# Nanobody substitutions against a Corynebacterium SocA family protein

The target is a SocA family protein from Corynebacterium.

Target sequence: MATVLDAGQYITELVPNVDKMKLYKLCYFAQGWNLAWTGRRLFPEDFQAWTYGPVPVELRNCTDPIANGNTIPFVPRGDSSELTVAEKRTIESIVDFYGKSRSFQLSFESHGLAWREARGGLPNESRSSDVLHTATIRREFIEYLRSSEENPVAPRENLFPEHVTLEEGLSLADQVKETWKDSLALLATR

Starting nanobody, numbered sequentially along the chain: QVQLQESGGGLVQAGGSLRLSCAASGGTLSDYHMGWFRQAPGKEREFVAASTRDGSLTYYADSVRGRFTISRDNAKNTVYLEMNSLKPEDTAVYYCAARKIIAVDFTKPSSYKFWGQGTQVTVSS

Backbone model:
Amino acid sequence: MATVLDAGQYITELVPNVDKMKLYKLCYFAQGWNLAWTGRRLFPEDFQAWTYGPVPVELRNCTDPIANGNTIPFVPRGDSSELTVAEKRTIESIVDFYGKSRSFQLSFESHGLAWREARGGLPNESRSSDVLHTATIRREFIEYLRSSEENPVAPRENLFPEHVTLEEGLSLADQVKETWKDSLALLATR
Amino acid sequence: QVQLQESGGGLVQAGGSLRLSCAASGGTLSDYHMGWFRQAPGKEREFVAASTRDGSLTYYADSVRGRFTISRDNAKNTVYLEMNSLKPEDTAVYYCAARKIIAVDFTKPSSYKFWGQGTQVTVSS
């Protein structure tokens, strides 16, 4: 199973000179959307509910010694070749959707249900090391999937397991938001 | 569906203060990220301020940072915009807006699904 270091390394390859906050939030959104799409974690490491949103502490601790100011040039001990094709597609979709957002915009968006649950009513400026619950992260991103008009595009590998036909994939698509309808309809017209 | 109603606009002299209110009905305001926008005659709606659904983070347009404050009162299901040191350039119709969804850019009006009808703020010299 790939680690948050492997995922973080791939993000640094896709987004050169990524700043710390953006790197952490892209990892959070990659985990959250993967949980919503597949029901499984992208990586096993947890997030802590820090003041400016979820932080993958293992990644932060690994990258802090080599940071160039606020930017992360690479992730020590991270290896993007440990990611499957499906996992790489997931990260690519997240970067395509969020990658142009400013880091504070991503921090703002990461103050969701799982982060608030882990804070447990602490004042907003308080420090916390409480861990976000995986089930609550998944519930948060399923809410986004159901309620949002603009979402990251789930990779084909997540919608269509290797043995699923196009017709079966279209049936599965009845379980997703209208925003995917045109992409799936395009596949169906071939 | 949440419905939004702004109030508290009016005429004020430059350097003065106003407090706008945005009351929600048909929904719980703590379920929504909130924004304030404004529109001067002949101009596009522009971003003023935003608050996360729990108020844990706020963000302001550069033109109002340090003068305007967004806040919430969950007991009254209301969000506020406190405007201080008002300038004639602040003259506009002010709108509150709500969204549940993740936004790529929460400073864009297109990121918000629910809108109030607006309240006029006029700042005289």
């Amino acid at each position: 199973m790939a680690t948050v270091l492997d995922a973080g390394q791939y993000i640094t390859e896709l987004v050169p000179n990524v700043d710390k906050m953006k790197l952490y939030k892209l990892c959070y959104f990659a985990q959250g959307w993967n949980l919503a799409w597949t029901g499984r974690r992208l990586f096993p490491e947890d997030f802590q509910a820090w003041t400016y949103g979820p932080v993958p502490v293992e990644l932060r601790n690994c990258t802090d010694p080599i940071a160039n100011g606020n930017t992360i040039p690479f992730v020590p001990r991270g290896d993007s070749s440990e990611l499957t094709v499906a996992e790489k597609r997931t990260i690519e979709s997240i970067v395509d959707f969020y990658g142009k957002s400013r880091s504070f915009q991503l921090s703002f968006e990461s103050h969701g249900l799982a982060w608030r649950e882990a804070r447990g009513g602490l004042p907003n400026e308080s420090r916390s090391s409480d861990v976000l619950h995986t089930a609550t992260i998944r519930r948060e991103f399923i809410e986004y999937l159901r309620s949002s008009e603009e979402n990251p595009v789930a990779p084909r590998e997540n919608l269509f397991p290797e043995h699923v036909t196009l017709e079966e994939g279209l049936s599965l698509a009845d379980q997703v938001k209208e925003t995917w309808k045109d992409s799936l309809a395009l596949l169906a017209t071939r | 569906q949440v419905q939004l109603q702004e109030s508290g606009g009016g005429l004020v002299q430059a350097g003065g203060s106003l407090r706008l209110s945005c009351a929600a009905s048909g929904g719980t305001l703590s379920d929504y990220h909130m924004g304030w926008f404004r529109q001067a005659p002949g101009k596009e709606r522009e971003f003023v301020a935003a608050s996360t659904r729990d108020g844990s983070l706020t963000y302001y347009a550069d033109s109002v940072r340090g003068r305007f404050t967004i806040s919430r009162d969950n007991a009254k299901n209301t969000v506020y915009l406190e405007m201080n040191s008002l300038k004639p350039e602040d003259t506009a119709v002010y709108y509150c807006a709500a969204r549940k969804i993740i936004a790529v850019d929460f400073t864009k009006p297109s990121s918000y699904k629910f809108w109030g009808q607006g309240t006029q703020v006029t700042v005289s010299s």

All structures and binding effects described here are computed predictions, not experimental measurements.

## 1. A103V

In a word, predicted binding with A103V is better. In the binder's CDR3, Ala103 makes a backbone hydrogen bond to the target's Glu109. Valine keeps it and adds another to the target's Gln105. Because these bonds use the main chain, the branched side chain may help by steadying the loop. This becomes the working design.

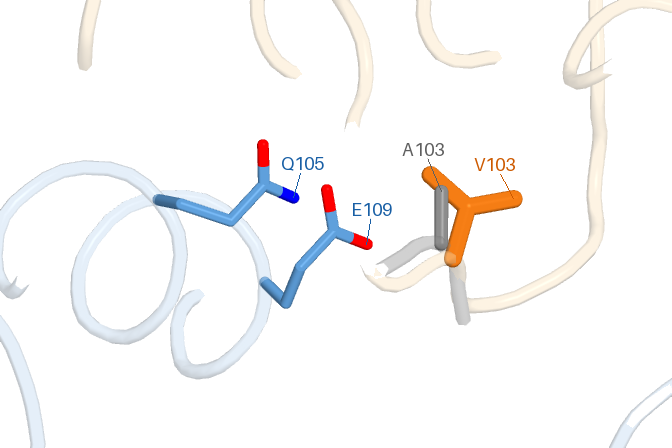
A103V beside the target's Gln105 and Glu109, with the old side chain gray, the new one orange and target residues blue. These views use one predicted model apiece and draw its polar contacts as dashes; a bond that most other predictions lack is treated as absent in the text.

## 2. I102L+D105G

Should I102L+D105G be made, predicted recognition of the target deteriorates sharply. In CDR3, Ile102 rests against the target's Phe29, Glu109 and Tyr144, while Asp105 only grazes its Gln105. The variant has no reliable binding pose. Glycine may loosen the loop, but this design cannot separate the substitutions, and both are dropped.

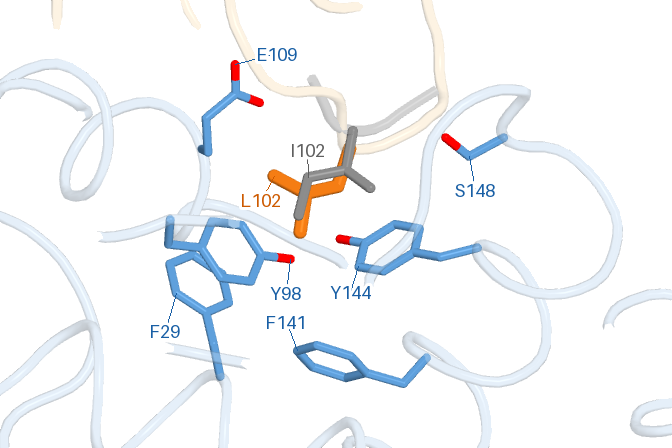
I102L among the target's Phe29, Tyr98, Glu109, Phe141 and Tyr144.

## 3. S51L

With S51L, predicted affinity for the target is much lower. Serine and leucine at this CDR2 position both make only marginal contact with the target's Phe108, so the contacts do not explain the loss. The larger, nonpolar side chain may disturb the binder's own loop. Ser51 stays.

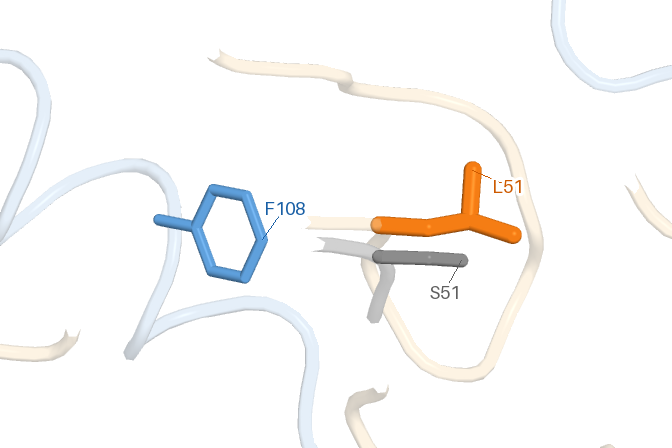
S51L near the target's Phe108.

## 4. H33Q

Modeling suggests that, upon H33Q, the binder loses much of its affinity. His33 in CDR1 lightly touches the target's Phe108 and Glu109, whereas glutamine lies against the ring and hydrogen-bonds to the glutamate. However, the binder's Val103 and Val104 lose their backbone hydrogen bonds to the target's Glu109 and Ser101, respectively. The local gain seems to come at the expense of CDR3, and His33 stays.

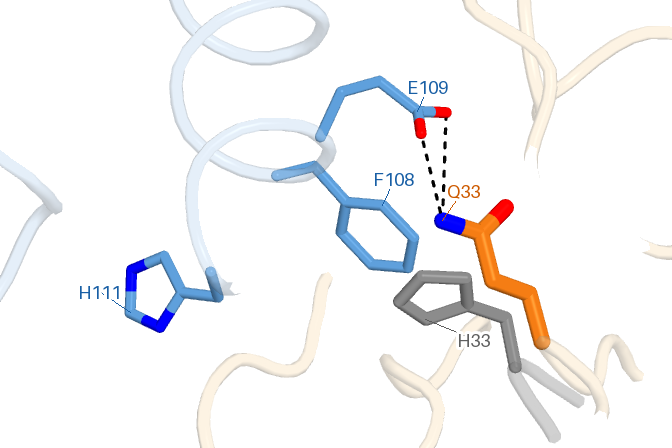
H33Q with the target's Phe108, Glu109 and His111.

## 5. R99I

Against the working design, R99I likely loses on binding by a wide margin. Arg99 in CDR3 forms a salt bridge with the target's Glu109. Isoleucine is shorter and uncharged, and the variant cannot be placed on the target with confidence. The charge pair appears to be an anchor, and arginine is kept.

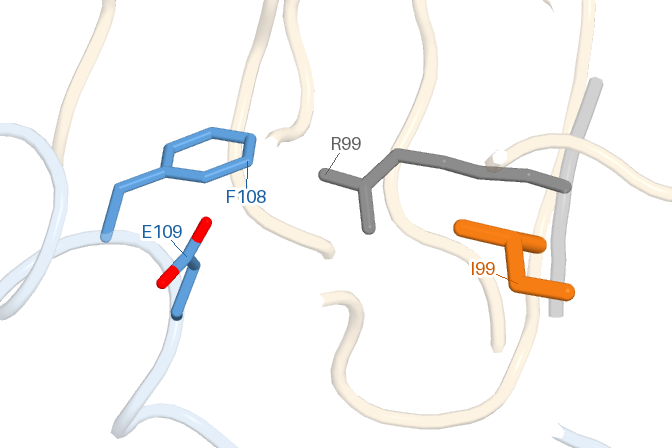
R99I with the target's Phe108 and Glu109.

## 6. R53E+G55Y+V104A

The predicted effect of R53E+G55Y+V104A is plainly unfavorable. In CDR2, Glu53 turns a like-charge encounter with the target's Arg116 into a salt bridge, and Tyr55 preserves glycine's backbone hydrogen bond to the target's Asn124. In CDR3, Ala104 retains contact with the target's Phe97 and the backbone bond to Ser101, but loses valine's contact with Tyr98. Reduced hydrophobic packing may outweigh the improved charge pairing, although no substitution is isolated. None is kept.

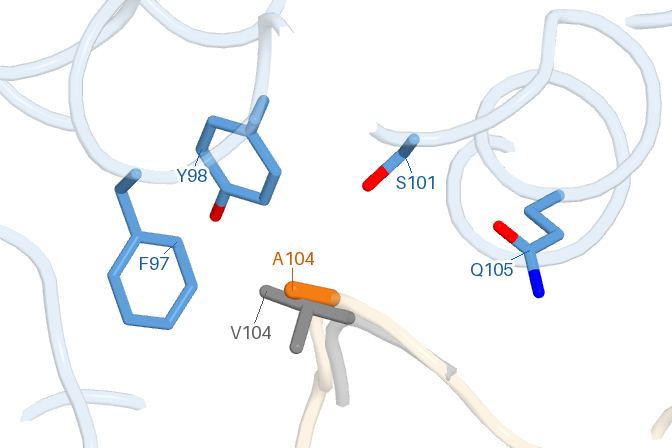
V104A with the target's Phe97, Tyr98, Ser101 and Gln105.

## 7. S56H+L57H+I102R

If S56H+L57H+I102R is introduced, recognition is expected to fall steeply. In CDR2, Ser56 hydrogen-bonds to the target's His111 and touches Trp115 and Asn124, while Leu57 nestles among the target's Tyr52, Phe104, Phe108 and His111. The variant yields no dependable pose. Polar or charged groups at binder positions 57 and 102 probably suit their aromatic surroundings poorly, and histidine may crowd position 56. The set is discarded.

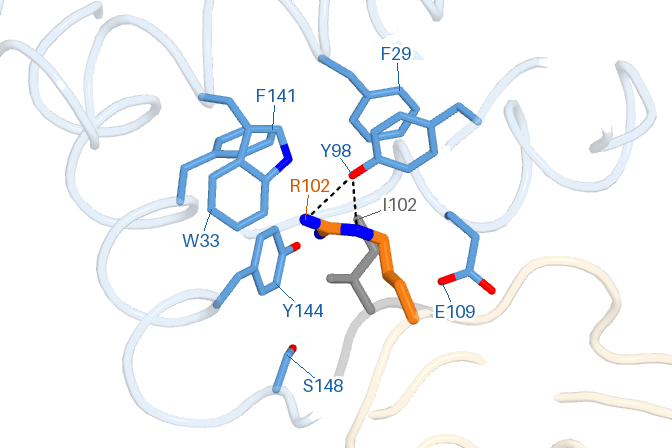
I102R among the target's Phe29, Trp33, Tyr98, Glu109 and Tyr144.

## 8. S51T+D54T+L57K

For S51T+D54T+L57K, computed affinity is greatly reduced. All lie in CDR2, where Ser51 skims the target's Phe108, Asp54 lies against its Arg116 and Leu57 occupies the aromatic patch. No trustworthy pose emerges. Removing an acid beside arginine and placing lysine among rings are both plausible costs, but their shares are unknown. The working design is unchanged.

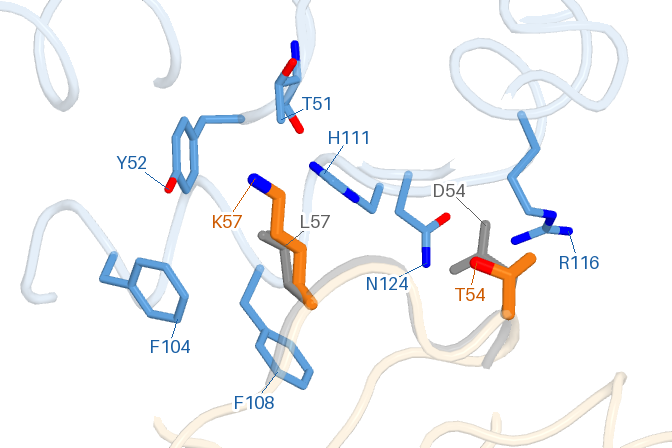
L57K and D54T laid onto the earlier design's pose, near the target's Tyr52, Phe104, Phe108, His111 and Arg116.

## 9. S51D+R53S+I101V

Modeling indicates that, with S51D+R53S+I101V, the binder retains about the same affinity. Asp51, like serine, hardly reaches the target's Phe108. Ser53 replaces the like-charge contact with the target's Arg116 by a hydrogen bond, and Val101 in CDR3 keeps isoleucine's contacts with the target's Ser147 and Ser148. These positions appear tolerant, though opposing effects could cancel. The substitutions are not carried forward.

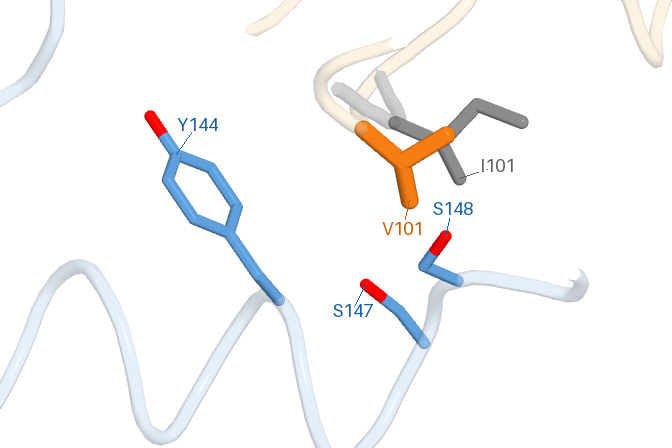
I101V beside the target's Tyr144, Ser147 and Ser148.

## 10. R99Y

Compared with the working design, R99Y likely binds far more weakly. Tyrosine touches and hydrogen-bonds to the target's Glu109, but the salt bridge is gone. The binder gains hydrogen bonds from His33 to that glutamate and from the Ser56 backbone to the target's Asn124.

CDR3 also rearranges: Ile101 trades the target's Ser148 for Tyr144, Ile102 loses that tyrosine, and Val103 loses its backbone bond to Glu109. Together with R99I, this suggests that position 99 needs its positive charge. Arg99 stays.

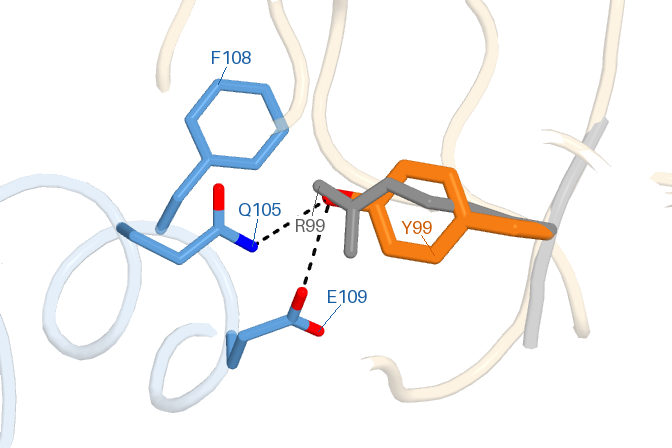
R99Y with the target's Gln105, Phe108 and Glu109, the old binder laid onto the new pose.

## 11. V103L

The short verdict on V103L is much worse predicted binding. Val103 supplies backbone hydrogen bonds to the target's Gln105 and Glu109, and with leucine no credible pose is found. Since both alanine and valine are accommodated, the longer side chain may keep the CDR3 backbone from approaching the target helix. Valine is retained.

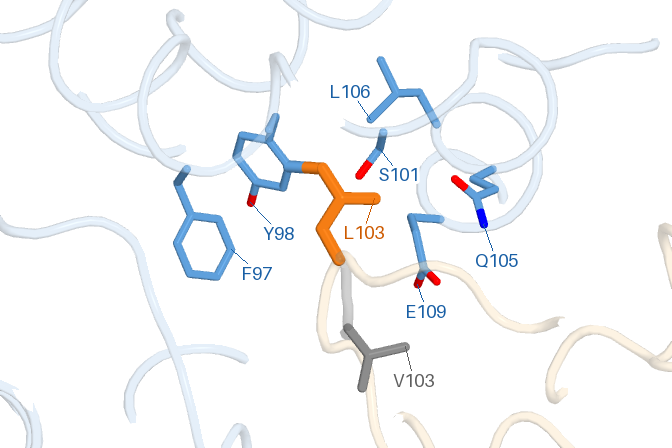
V103L near the target's Phe97, Tyr98, Ser101, Gln105 and Glu109.

## 12. F106L

Should F106L be made, modeled recognition declines severely. Phe106 in CDR3 lies against the target's Phe104, Gln105 and Phe108, and its backbone hydrogen-bonds to that glutamine. The leucine variant has no well-defined pose. Hydrophobicity alone seems insufficient here, probably because the flat ring fits the target's phenylalanines better. Phe106 is kept.

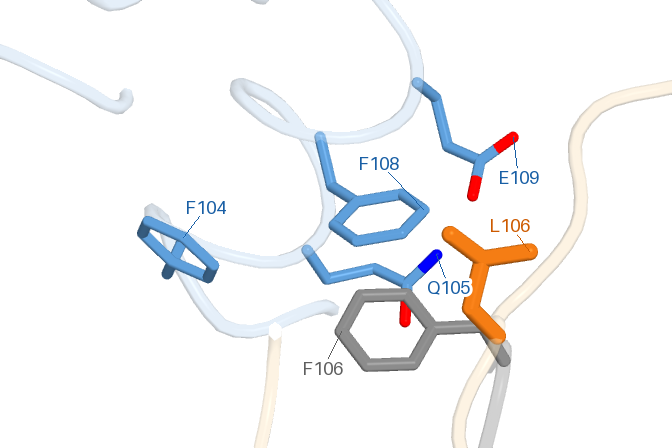
F106L laid onto the earlier design's pose, beside the target's Phe104, Gln105 and Phe108.

## 13. R53P+I102N+F106P

With R53P+I102N+F106P, expected affinity is far lower. The binder gives up Arg53 beside the target's Arg116, Ile102 against its Phe29 and Tyr144, and the Phe106 ring, and its placement becomes uncertain. Asparagine is polar for the site at 102, while proline at 106 removes the ring and constrains a hydrogen-bonding backbone. Either could account for the loss, and the set is dropped.

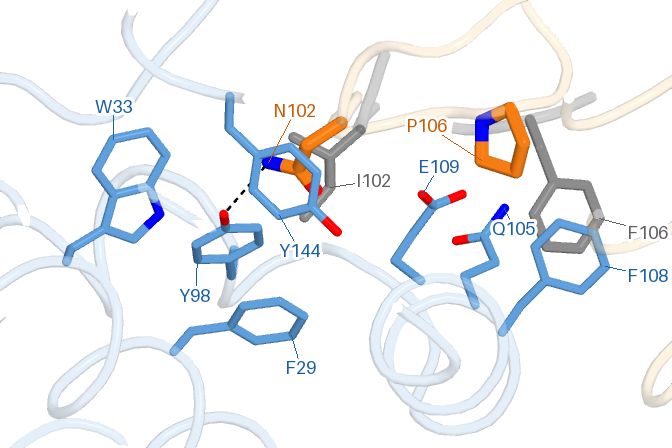
I102N and F106P with the target's Phe29, Tyr98, Gln105, Phe108 and Tyr144.

## 14. R53P+I102L

Modeling suggests that, upon R53P+I102L, the binder gains affinity. Pro53 stays in contact with the target's Arg116 without the like charge. Leu102 keeps isoleucine's partners and also reaches the target's Phe141. Elsewhere, the binder's His33 hydrogen-bonds to the target's Phe108 backbone, Thr52 meets His111 and Asp54 meets Trp115. The binder's Gly55 loses its bond to the target's Asn124, and Ser56 its contact with Trp115.

Relieved repulsion and fuller packing may both contribute. The result also points toward D105G as the liability in design 2, and toward the CDR3 substitutions in design 13. This becomes the working design.

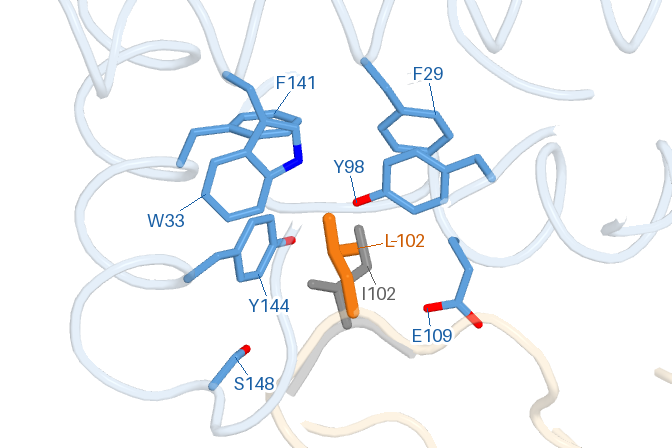
I102L among the target's Phe29, Tyr98, Glu109, Phe141 and Tyr144.

## 15. D31N+D105L

Against the working design, D31N+D105L likely loses heavily on binding. Asp31 in CDR1 and Asp105 in CDR3 only brush the target's Arg116 and Gln105, respectively, yet the variant has no reliable pose. Such light contacts do not explain the result. Both designs that replace Asp105 fare badly, hinting at a role in shaping the loop, though neither isolates it. Both aspartates stay.

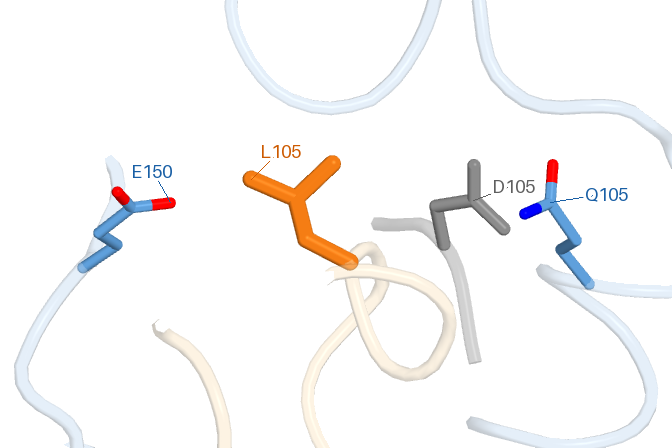
D105L near the target's Gln105 and Glu150.

## 16. H33R+S51N+P53A

In a word, predicted binding with H33R+S51N+P53A is better. His33 touches the target's Phe108 and hydrogen-bonds to its backbone. Arg33 lies along both Phe108 and Glu109 and bonds to the Glu109 backbone instead. Asn51 remains marginal to Phe108, and Ala53 has less contact with the target's Arg116 than proline does. Contact with the target's Trp115 passes from the binder's Asp54 to Ser56.

A long, positive side chain beside Glu109 is a plausible source of the gain, and unlike with Gln33, the CDR3 backbone bonds survive. The contributions are not separated, and all three substitutions are kept.

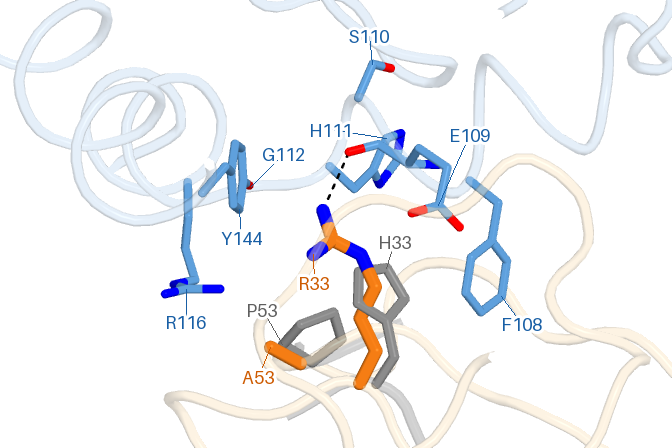
H33R and P53A with the target's Phe108, Glu109, His111 and Arg116.

## Final design

Design 16 is the best overall, carrying H33R+S51N+R53A+I102L+A103V relative to the start. Its predicted binding is far better than the starting nanobody's, and its interface is modeled with confidence.

Final sequence: QVQLQESGGGLVQAGGSLRLSCAASGGTLSDYRMGWFRQAPGKEREFVAANTADGSLTYYADSVRGRFTISRDNAKNTVYLEMNSLKPEDTAVYYCAARKILVVDFTKPSSYKFWGQGTQVTVSS

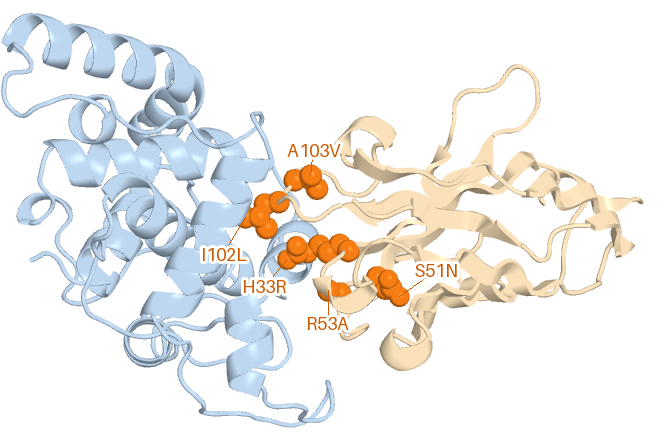
The final complex, with the target pale blue, the binder pale orange and side chains that differ from the start as orange spheres.

## What the target wants from a binder

The predictions favor a binder built around the target's helical Phe104, Gln105, Phe108 and Glu109. Binder position 99 needs arginine for the salt bridge to Glu109, and position 106 an aromatic ring against the phenylalanines. Valine at 103 suits close backbone hydrogen bonding to the helix. Arginine at 33 fits alongside, although its support comes from a combined substitution.

Hydrophobic side chains are favored at the surrounding aromatic patches: leucine at 57 against the target's Tyr52, Phe104 and Phe108, leucine at 102 against its Phe29, Phe141 and Tyr144, and valine at 104 against its Phe97 and Tyr98. Near the target's Arg116, the better designs have an uncharged residue at 53 and keep Asp54.

Single substitutions argue against leucine at 51, 103 or 106, glutamine at 33, and isoleucine or tyrosine at 99. Combined substitutions argue more tentatively against polar or charged groups at 57 and 102, and against replacing Asp105. The predictions favor adding contacts only where the CDR3 salt bridge and backbone hydrogen bonds remain intact.